Mutating a minibinder against bacterial aegerolysin

Target sequence: MAYAQWVSYTVIADNCNLQVKNAEHSWGKFYKYDNKDDELSPEEVNGQVVEIGQEGFNIVSSCGRSDSASGTQGSFDLFDGSTKVVTLVWDCPWGSKSNSWSQTGQNRNYVVSVTGGSMNSGAIGVLTVEVIKKHVS

Starting binder sequence: DEERELVERFRRFADRMAEVLKRMRSAGEDADDEERRQLLEMMTDYYASRASRYSGEVAAELRSAFEDFLARVQ

In silico complex, binder last:
Amino acid sequence: MAYAQWVSYTVIADNCNLQVKNAEHSWGKFYKYDNKDDELSPEEVNGQVVEIGQEGFNIVSSCGRSDSASGTQGSFDLFDGSTKVVTLVWDCPWGSKSNSWSQTGQNRNYVVSVTGGSMNSGAIGVLTVEVIKKHVS
Amino acid sequence: DEERELVERFRRFADRMAEVLKRMRSAGEDADDEERRQLLEMMTDYYASRASRYSGEVAAELRSAFEDFLARVQ
């Protein structure tokens, strides 16, 4: 199997619009959701918009490289305009090692939940990220 | 009217997800079958979560929209 290590974030937000910024990977590559051979550079991922005033979503995906023993490890930020909402971090190592993911630097004006995924060896799989901007009053 | 906007937004979400799932199927990769399956499972969970927030006619319209979605991606 050419791409045994992968993660695919489905980003859903409510009451706000989000942009992806500072996408990076230490291992692997980003890919277009419908083809792991279709590599995206970090520049192509950065600036993607999640239009949430309409219950929209977008997908940020990363996998290992087909020609080496490579997992995928990296992070990206979600921004609401100039406001940083959260950093999402993943580690999907090659071999029989456990997966992990986390959220850091979460802005307290947002609720961020991440569900799904597998901590077992192999792919993390689909992670569902729901971002809800809190009402102020 | 808030109820119409809610159902309309869910239909747009479902339409976009159906497009994604159709593109993944036409790509023809066996590895992508698992990703497609997991996205479909996610959409099912998303619908269930939305339906649980509402009752009556809104819940029924959300169910109809989800059933239409399922018919399109099979």

All structures and binding outcomes here are computer predictions, not measurements.

1. Q: Binder Arg16, in helix 1, packs against target Phe57 and hydrogen-bonds to its backbone, while Ala27 and Glu34 graze target Asp34 and Trp6, respectively. With Arg16Phe, Ala27Arg and Glu34Asp, is binding tighter than in the starting design, our first reference? A: No, predicted binding is essentially unchanged, and the reference stays. The binder shifts, with Phe16 meeting target Tyr33 and Ile59, and Arg27 hydrogen-bonding to target Asn35. Packing lost elsewhere may cancel these gains.

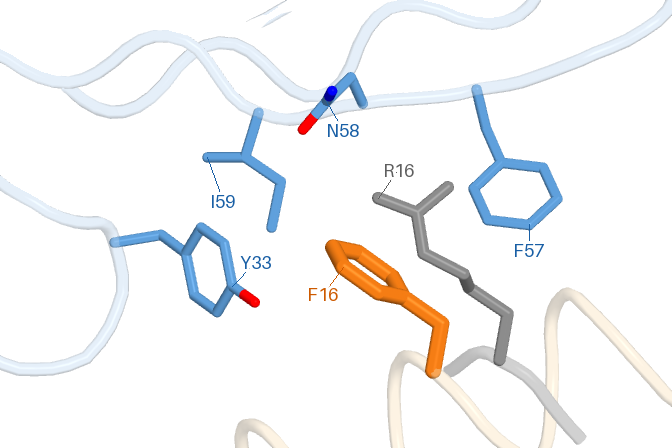
Arg16Phe near target Tyr33, Phe57 and Ile59, with the old side chain gray, the new one orange and target residues blue. These views use one predicted model apiece and draw its polar contacts as dashes; the discussion ignores those that don't recur across predictions.

2. Q: Binder Arg12, in helix 1, has no lasting target contact. In the model, does Arg12His tighten or loosen the complex? A: It loosens it. His12 also lacks a steady partner, so the contacts do not explain the loss.

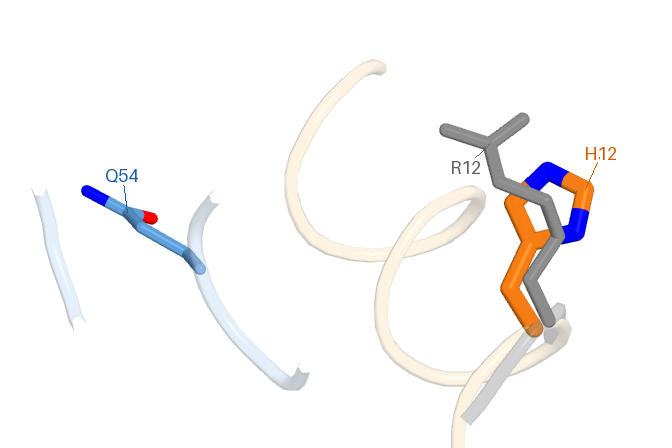
Arg12His near target Gln54.

3. Q: In binder helix 2, Asp32 and Glu35 form salt bridges with target Lys36. Glu35 also contacts target Trp6 and hydrogen-bonds to Ser8 and Tyr31, while binder Ser49 has no steady partner. Does the Asp32Glu, Glu35Met, Ser49Lys variant hold on more tightly? A: Yes, by prediction, and it becomes the reference. Glu32 keeps its bridge, Met35 rests against target Trp6 and Ser8, and Lys49 remains unengaged. Binder Arg12 gains hydrogen bonds to the target backbone at Gly53 and Gln54. Methionine may suit the aromatic patch better than a charged group, but no mutation is isolated.

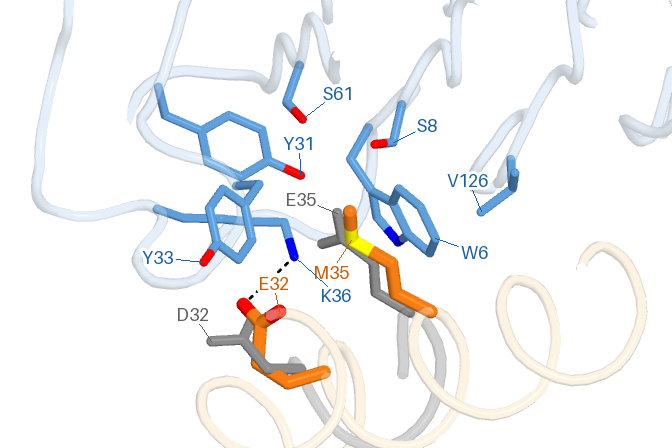
Glu35Met and Asp32Glu near target Trp6, Ser8, Tyr31 and Lys36.

4. Q: Binder Phe13, in helix 1, lies against target Ile12, Glu55, Gly56 and Phe57. How should Phe13Met rank? A: Below the reference in predicted binding. Met13 retains only Ile12 and Phe57, suggesting that a flat ring covers this surface better than a flexible chain.

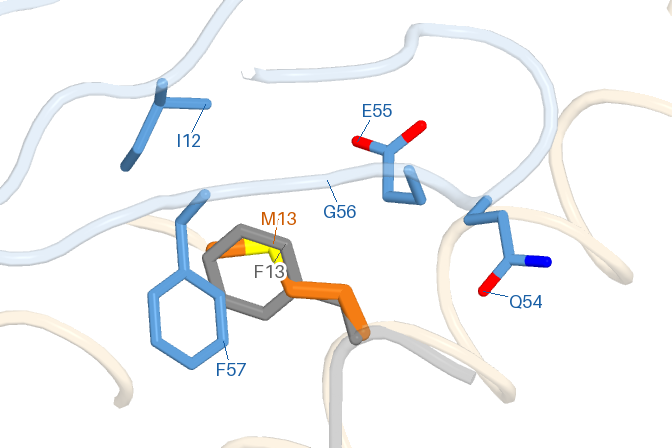
Phe13Met near target Ile12, Glu55, Gly56 and Phe57.

5. Q: Binder Leu39, in helix 2, contacts target Val126. Should I prioritize Leu39His? A: Yes; predicted binding rises, making this the reference. His39 keeps that contact and hydrogen-bonds to target Ser8, so it probably suits this partly polar site. Binder Met35 trades target Ser8 for Tyr31 and Asp34, and binder Glu32 loses its salt bridge.

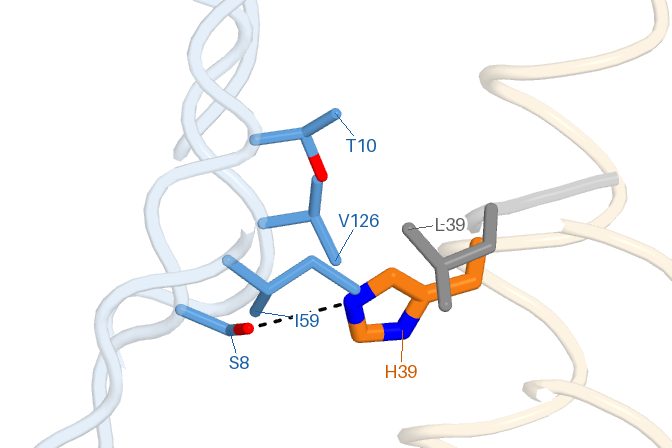
Leu39His near target Ser8 and Val126.

6. Q: Binder Arg16 now lies against target Glu55 and Phe57. Does the variant with Arg16Phe alone bind more tightly? A: No; predicted binding is weaker. Phe16 reaches target Phe57, Asn58 and Ile59, but binder Arg12 loses target Gln54 and binder Met17 loses Phe57. The ring may unsettle its neighbors.

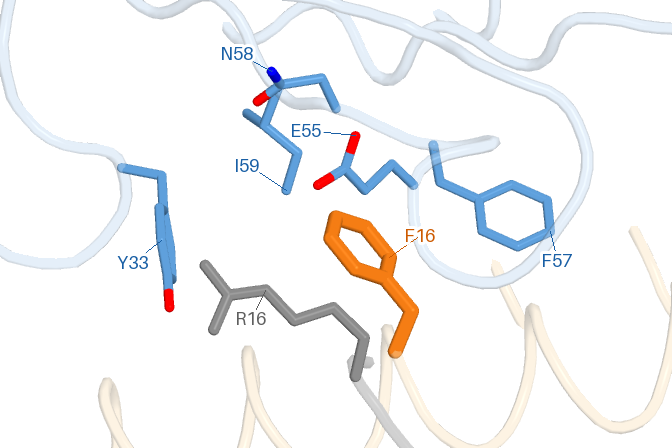
Arg16Phe near target Glu55, Phe57, Asn58 and Ile59.

7. Q: Binder Arg9 grazes target Ile52, binder Met24 contacts target Tyr33 and Asp34, and binder His39 engages target Ser8 and Val126. Do Arg9Lys, Met24Ile and His39Tyr tighten or loosen the modelled complex? A: They loosen it greatly. Lys9 stays peripheral and Ile24 loses Tyr33. Tyr39 keeps histidine's partners and adds target Ile59, but binder Met35 loses target Tyr31 and Asp34. Lost packing may be responsible, though each mutation's share is unknown.

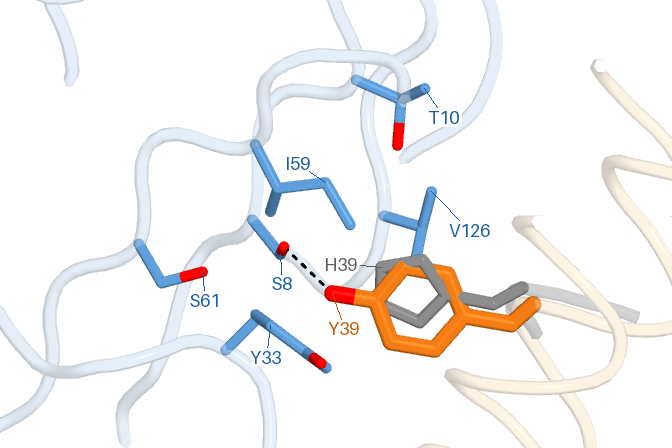
His39Tyr near target Ser8, Ile59 and Val126.

8. Q: Binder Val20, in helix 1, sits against target Tyr33 and Ile59. Does Val20Trp hold on more tightly? A: Seemingly not; its predicted grip loosens sharply. Trp20 touches the same residues, but binder Arg12 loses its hydrogen bonds to the target backbone. The added bulk may push the helix out of position.

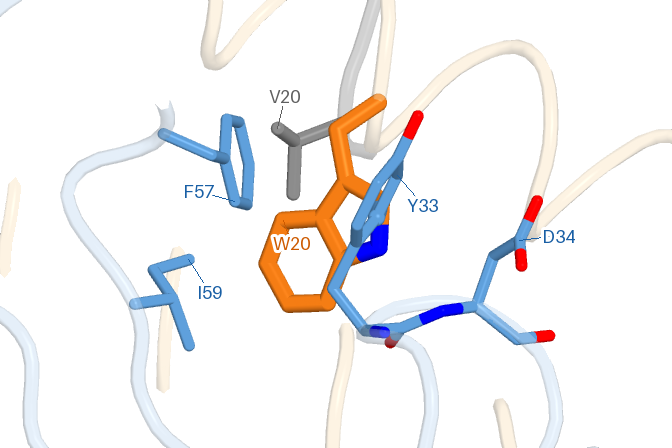
Val20Trp near target Tyr33 and Ile59.

9. Q: Binder Tyr46, in helix 2, touches target Ile12, while Met24 meets target Tyr33 and Asp34, and His39 meets target Ser8 and Val126. How should the Met24Ile, His39Tyr, Tyr46Leu variant rank? A: Far below the reference in predicted binding. Leu46 keeps Ile12, while Ile24 again loses Tyr33 and Tyr39 adds target Ile59. Suspicion falls on the pair shared with variant 7, without clearing Tyr46Leu.

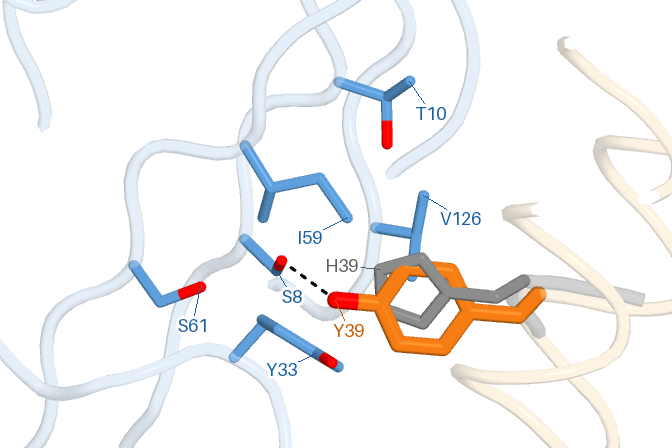
His39Tyr near target Ser8, Tyr33, Ile59 and Val126.

10. Q: Binder Ala31, in helix 2, only brushes target Ala2 and Lys36. Should I prioritize Ala31Phe? A: No; predicted binding falls steeply. Phe31 leans on Lys36, but binder Arg12, Met24 and Met35 all lose some packing. A large ring at this edge may disturb the wider fit.

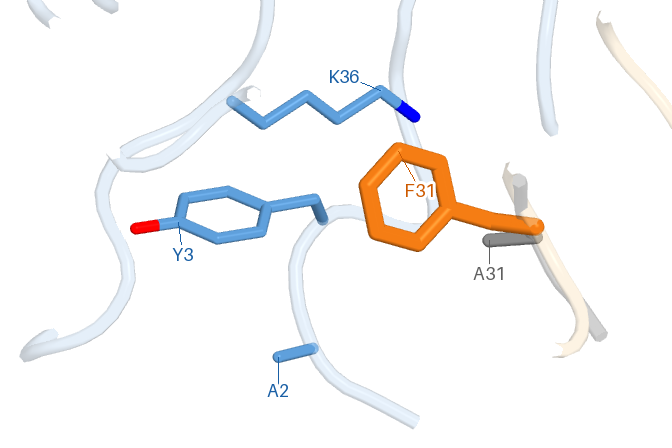
Ala31Phe near target Ala2, Tyr3 and Lys36.

11. Q: Binder Met24, in helix 1, spans target Tyr33 and Asp34. Does Met24Ile alone give tighter binding? A: No; predicted binding is weaker. Ile24 keeps only Asp34, probably because its branched chain has less reach. The larger losses in variants 7 and 9 suggest that their other mutations also cost something.

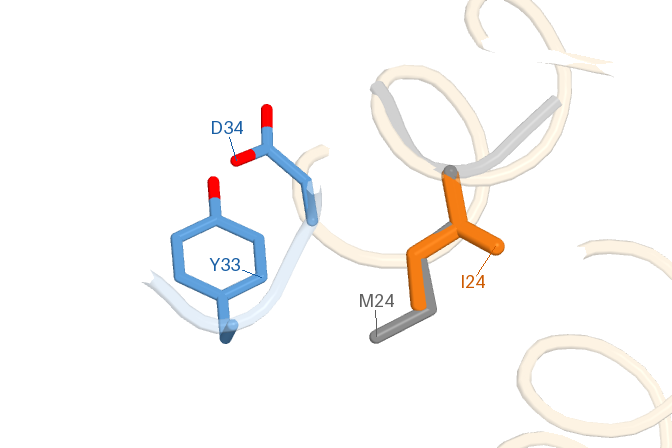
Met24Ile near target Tyr33 and Asp34.

12. Q: Does Met24Arg, replacing that same contact with target Tyr33 and Asp34, tighten or loosen the modelled complex? A: It loosens it greatly. Despite their opposite charges, Arg24 only skims Asp34. Binder Arg23 loses target Tyr33, and binder Val20 loses target Ile59. The site appears to prefer nonpolar packing to another positive charge.

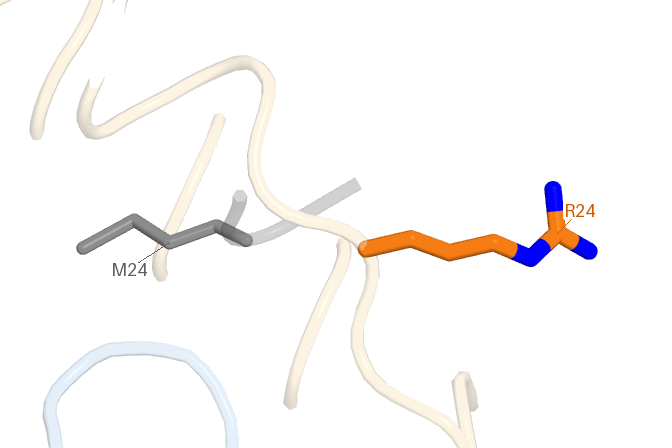
Met24Arg, with the old binder overlaid on the new pose.

13. Q: Binder Glu34, in helix 2, lightly touches target Trp6. Does Glu34Phe hold on more tightly? A: Seemingly not; its predicted grip is far looser. The model cannot place this variant reliably, so contacts offer no explanation.

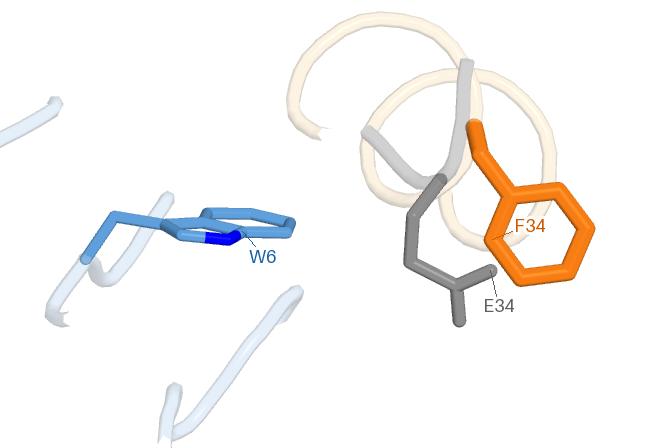
Glu34Phe near target Trp6, overlaid on the reference pose.

14. Q: Binder Met42, in helix 2, covers target strand residues Thr10, Val126 and Thr128. How should Met42Ala rank? A: Below the reference in predicted binding. Ala42 retains only Val126 and is probably too short to reach the threonines.

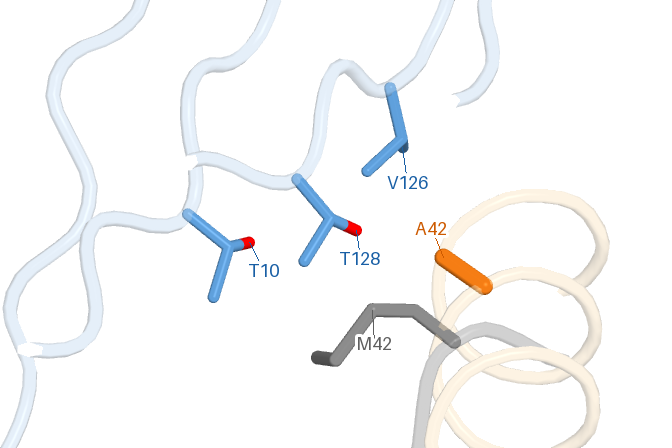
Met42Ala near target Thr10, Val126 and Thr128.

15. Q: Binder Phe13 contacts target Ile12 and Phe57, binder Ala27 has no steady partner, and binder His39 engages target Ser8 and Val126. Should I prioritize Phe13Leu with Ala27Arg and His39Tyr? A: No; predicted binding falls steeply. Leu13 keeps both partners, Arg27 hydrogen-bonds to target Asn35, and Tyr39 adds target Ile59. However, binder Arg12 loses target Gln54 and, as in every Tyr39 variant, binder Met35 loses target Asp34. Tyrosine may crowd the site, though it is not tested alone.

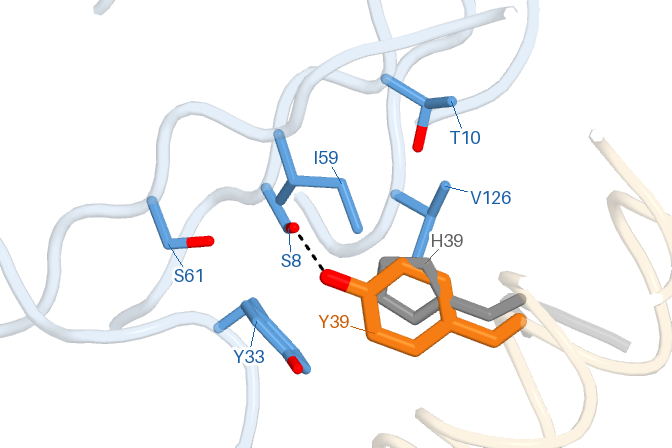
His39Tyr near target Ser8, Thr10, Ile59 and Val126.

16. Q: Binder Gln38, in helix 2, touches target Trp6 and Val126 and hydrogen-bonds to the latter's backbone; binder Phe13 and His39 have the partners just described. Do Phe13His, Gln38Val and His39Ser give tighter binding? A: No; predicted binding is far weaker. No dependable pose emerges, so the new contacts and the responsible mutations are unknown.

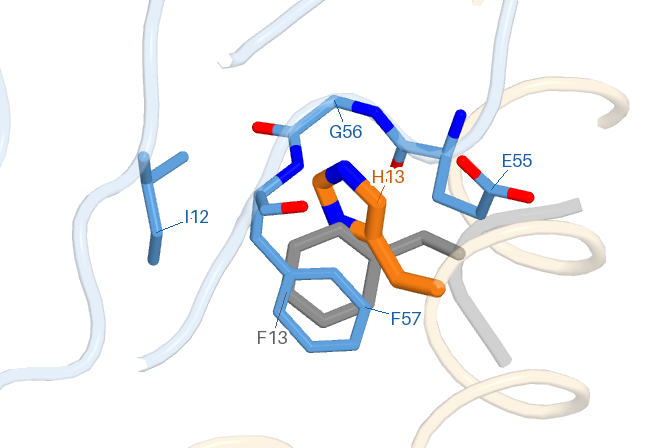
Phe13His near target Ile12 and Phe57, overlaid on the reference pose.

17. Q: Binder Gln38 engages target Trp6 and Val126, binder Met42 covers target Thr10, Val126 and Thr128, and binder Tyr46 touches target Ile12. Do Gln38Met, Met42Gln and Tyr46Phe tighten or loosen the modelled complex? A: They loosen it greatly. Met38 adds target Gly125 but loses the backbone hydrogen bond, Gln42 hydrogen-bonds to both threonines, and Phe46 keeps Ile12. The new bonds may not repay the cost of stripping water from glutamine, though the mutations cannot be judged separately.

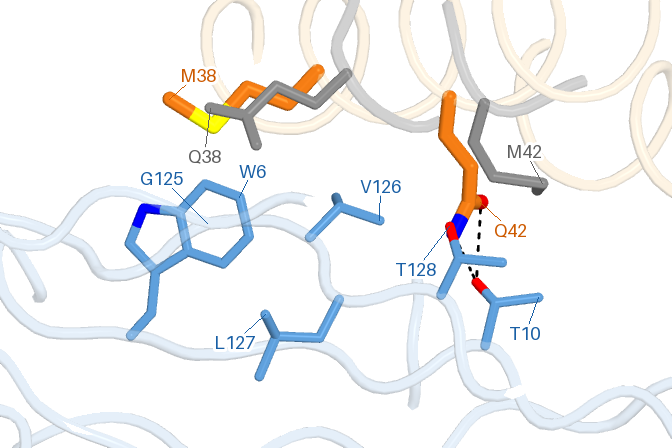
Met42Gln and Gln38Met near target Trp6, Thr10, Val126 and Thr128.

The best design is variant 5, which carries Asp32Glu, Glu35Met, Leu39His and Ser49Lys. It is predicted to bind far better than the start, with a confidently modelled interface where binder Lys49 and Arg50 form salt bridges with target Glu130.

Final binder sequence: DEERELVERFRRFADRMAEVLKRMRSAGEDAEDEMRRQHLEMMTDYYAKRASRYSGEVAAELRSAFEDFLARVQ

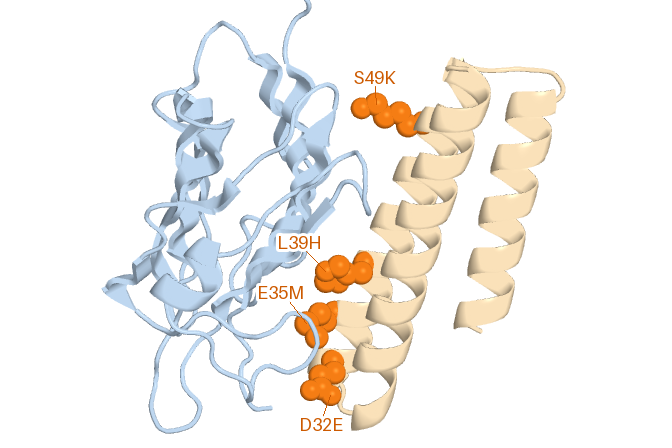
The final complex, with the target pale blue, the binder pale orange and mutated side chains as orange spheres.

On binder helix 1, the predictions favor phenylalanine at 13 against target Ile12 and Phe57, compact valine at 20 against target Tyr33 and Ile59, and long, unbranched methionine at 24 across target Tyr33 and Asp34. They also favor keeping arginine at 12 and 16.

On helix 2, they favor histidine at 39, which combines packing with a hydrogen bond to target Ser8, and methionine at 42, which reaches target Thr10 and Thr128. Methionine at 35 and glutamine at 38 appear to suit the area around target Trp6, though that evidence comes from combined mutations.

The predictions argue against large aromatic residues at binder positions 20, 31 and 34, isoleucine or arginine at 24, alanine at 42, and probably tyrosine at 39. They tend to favor side chains that fit their own site while leaving both helices seated.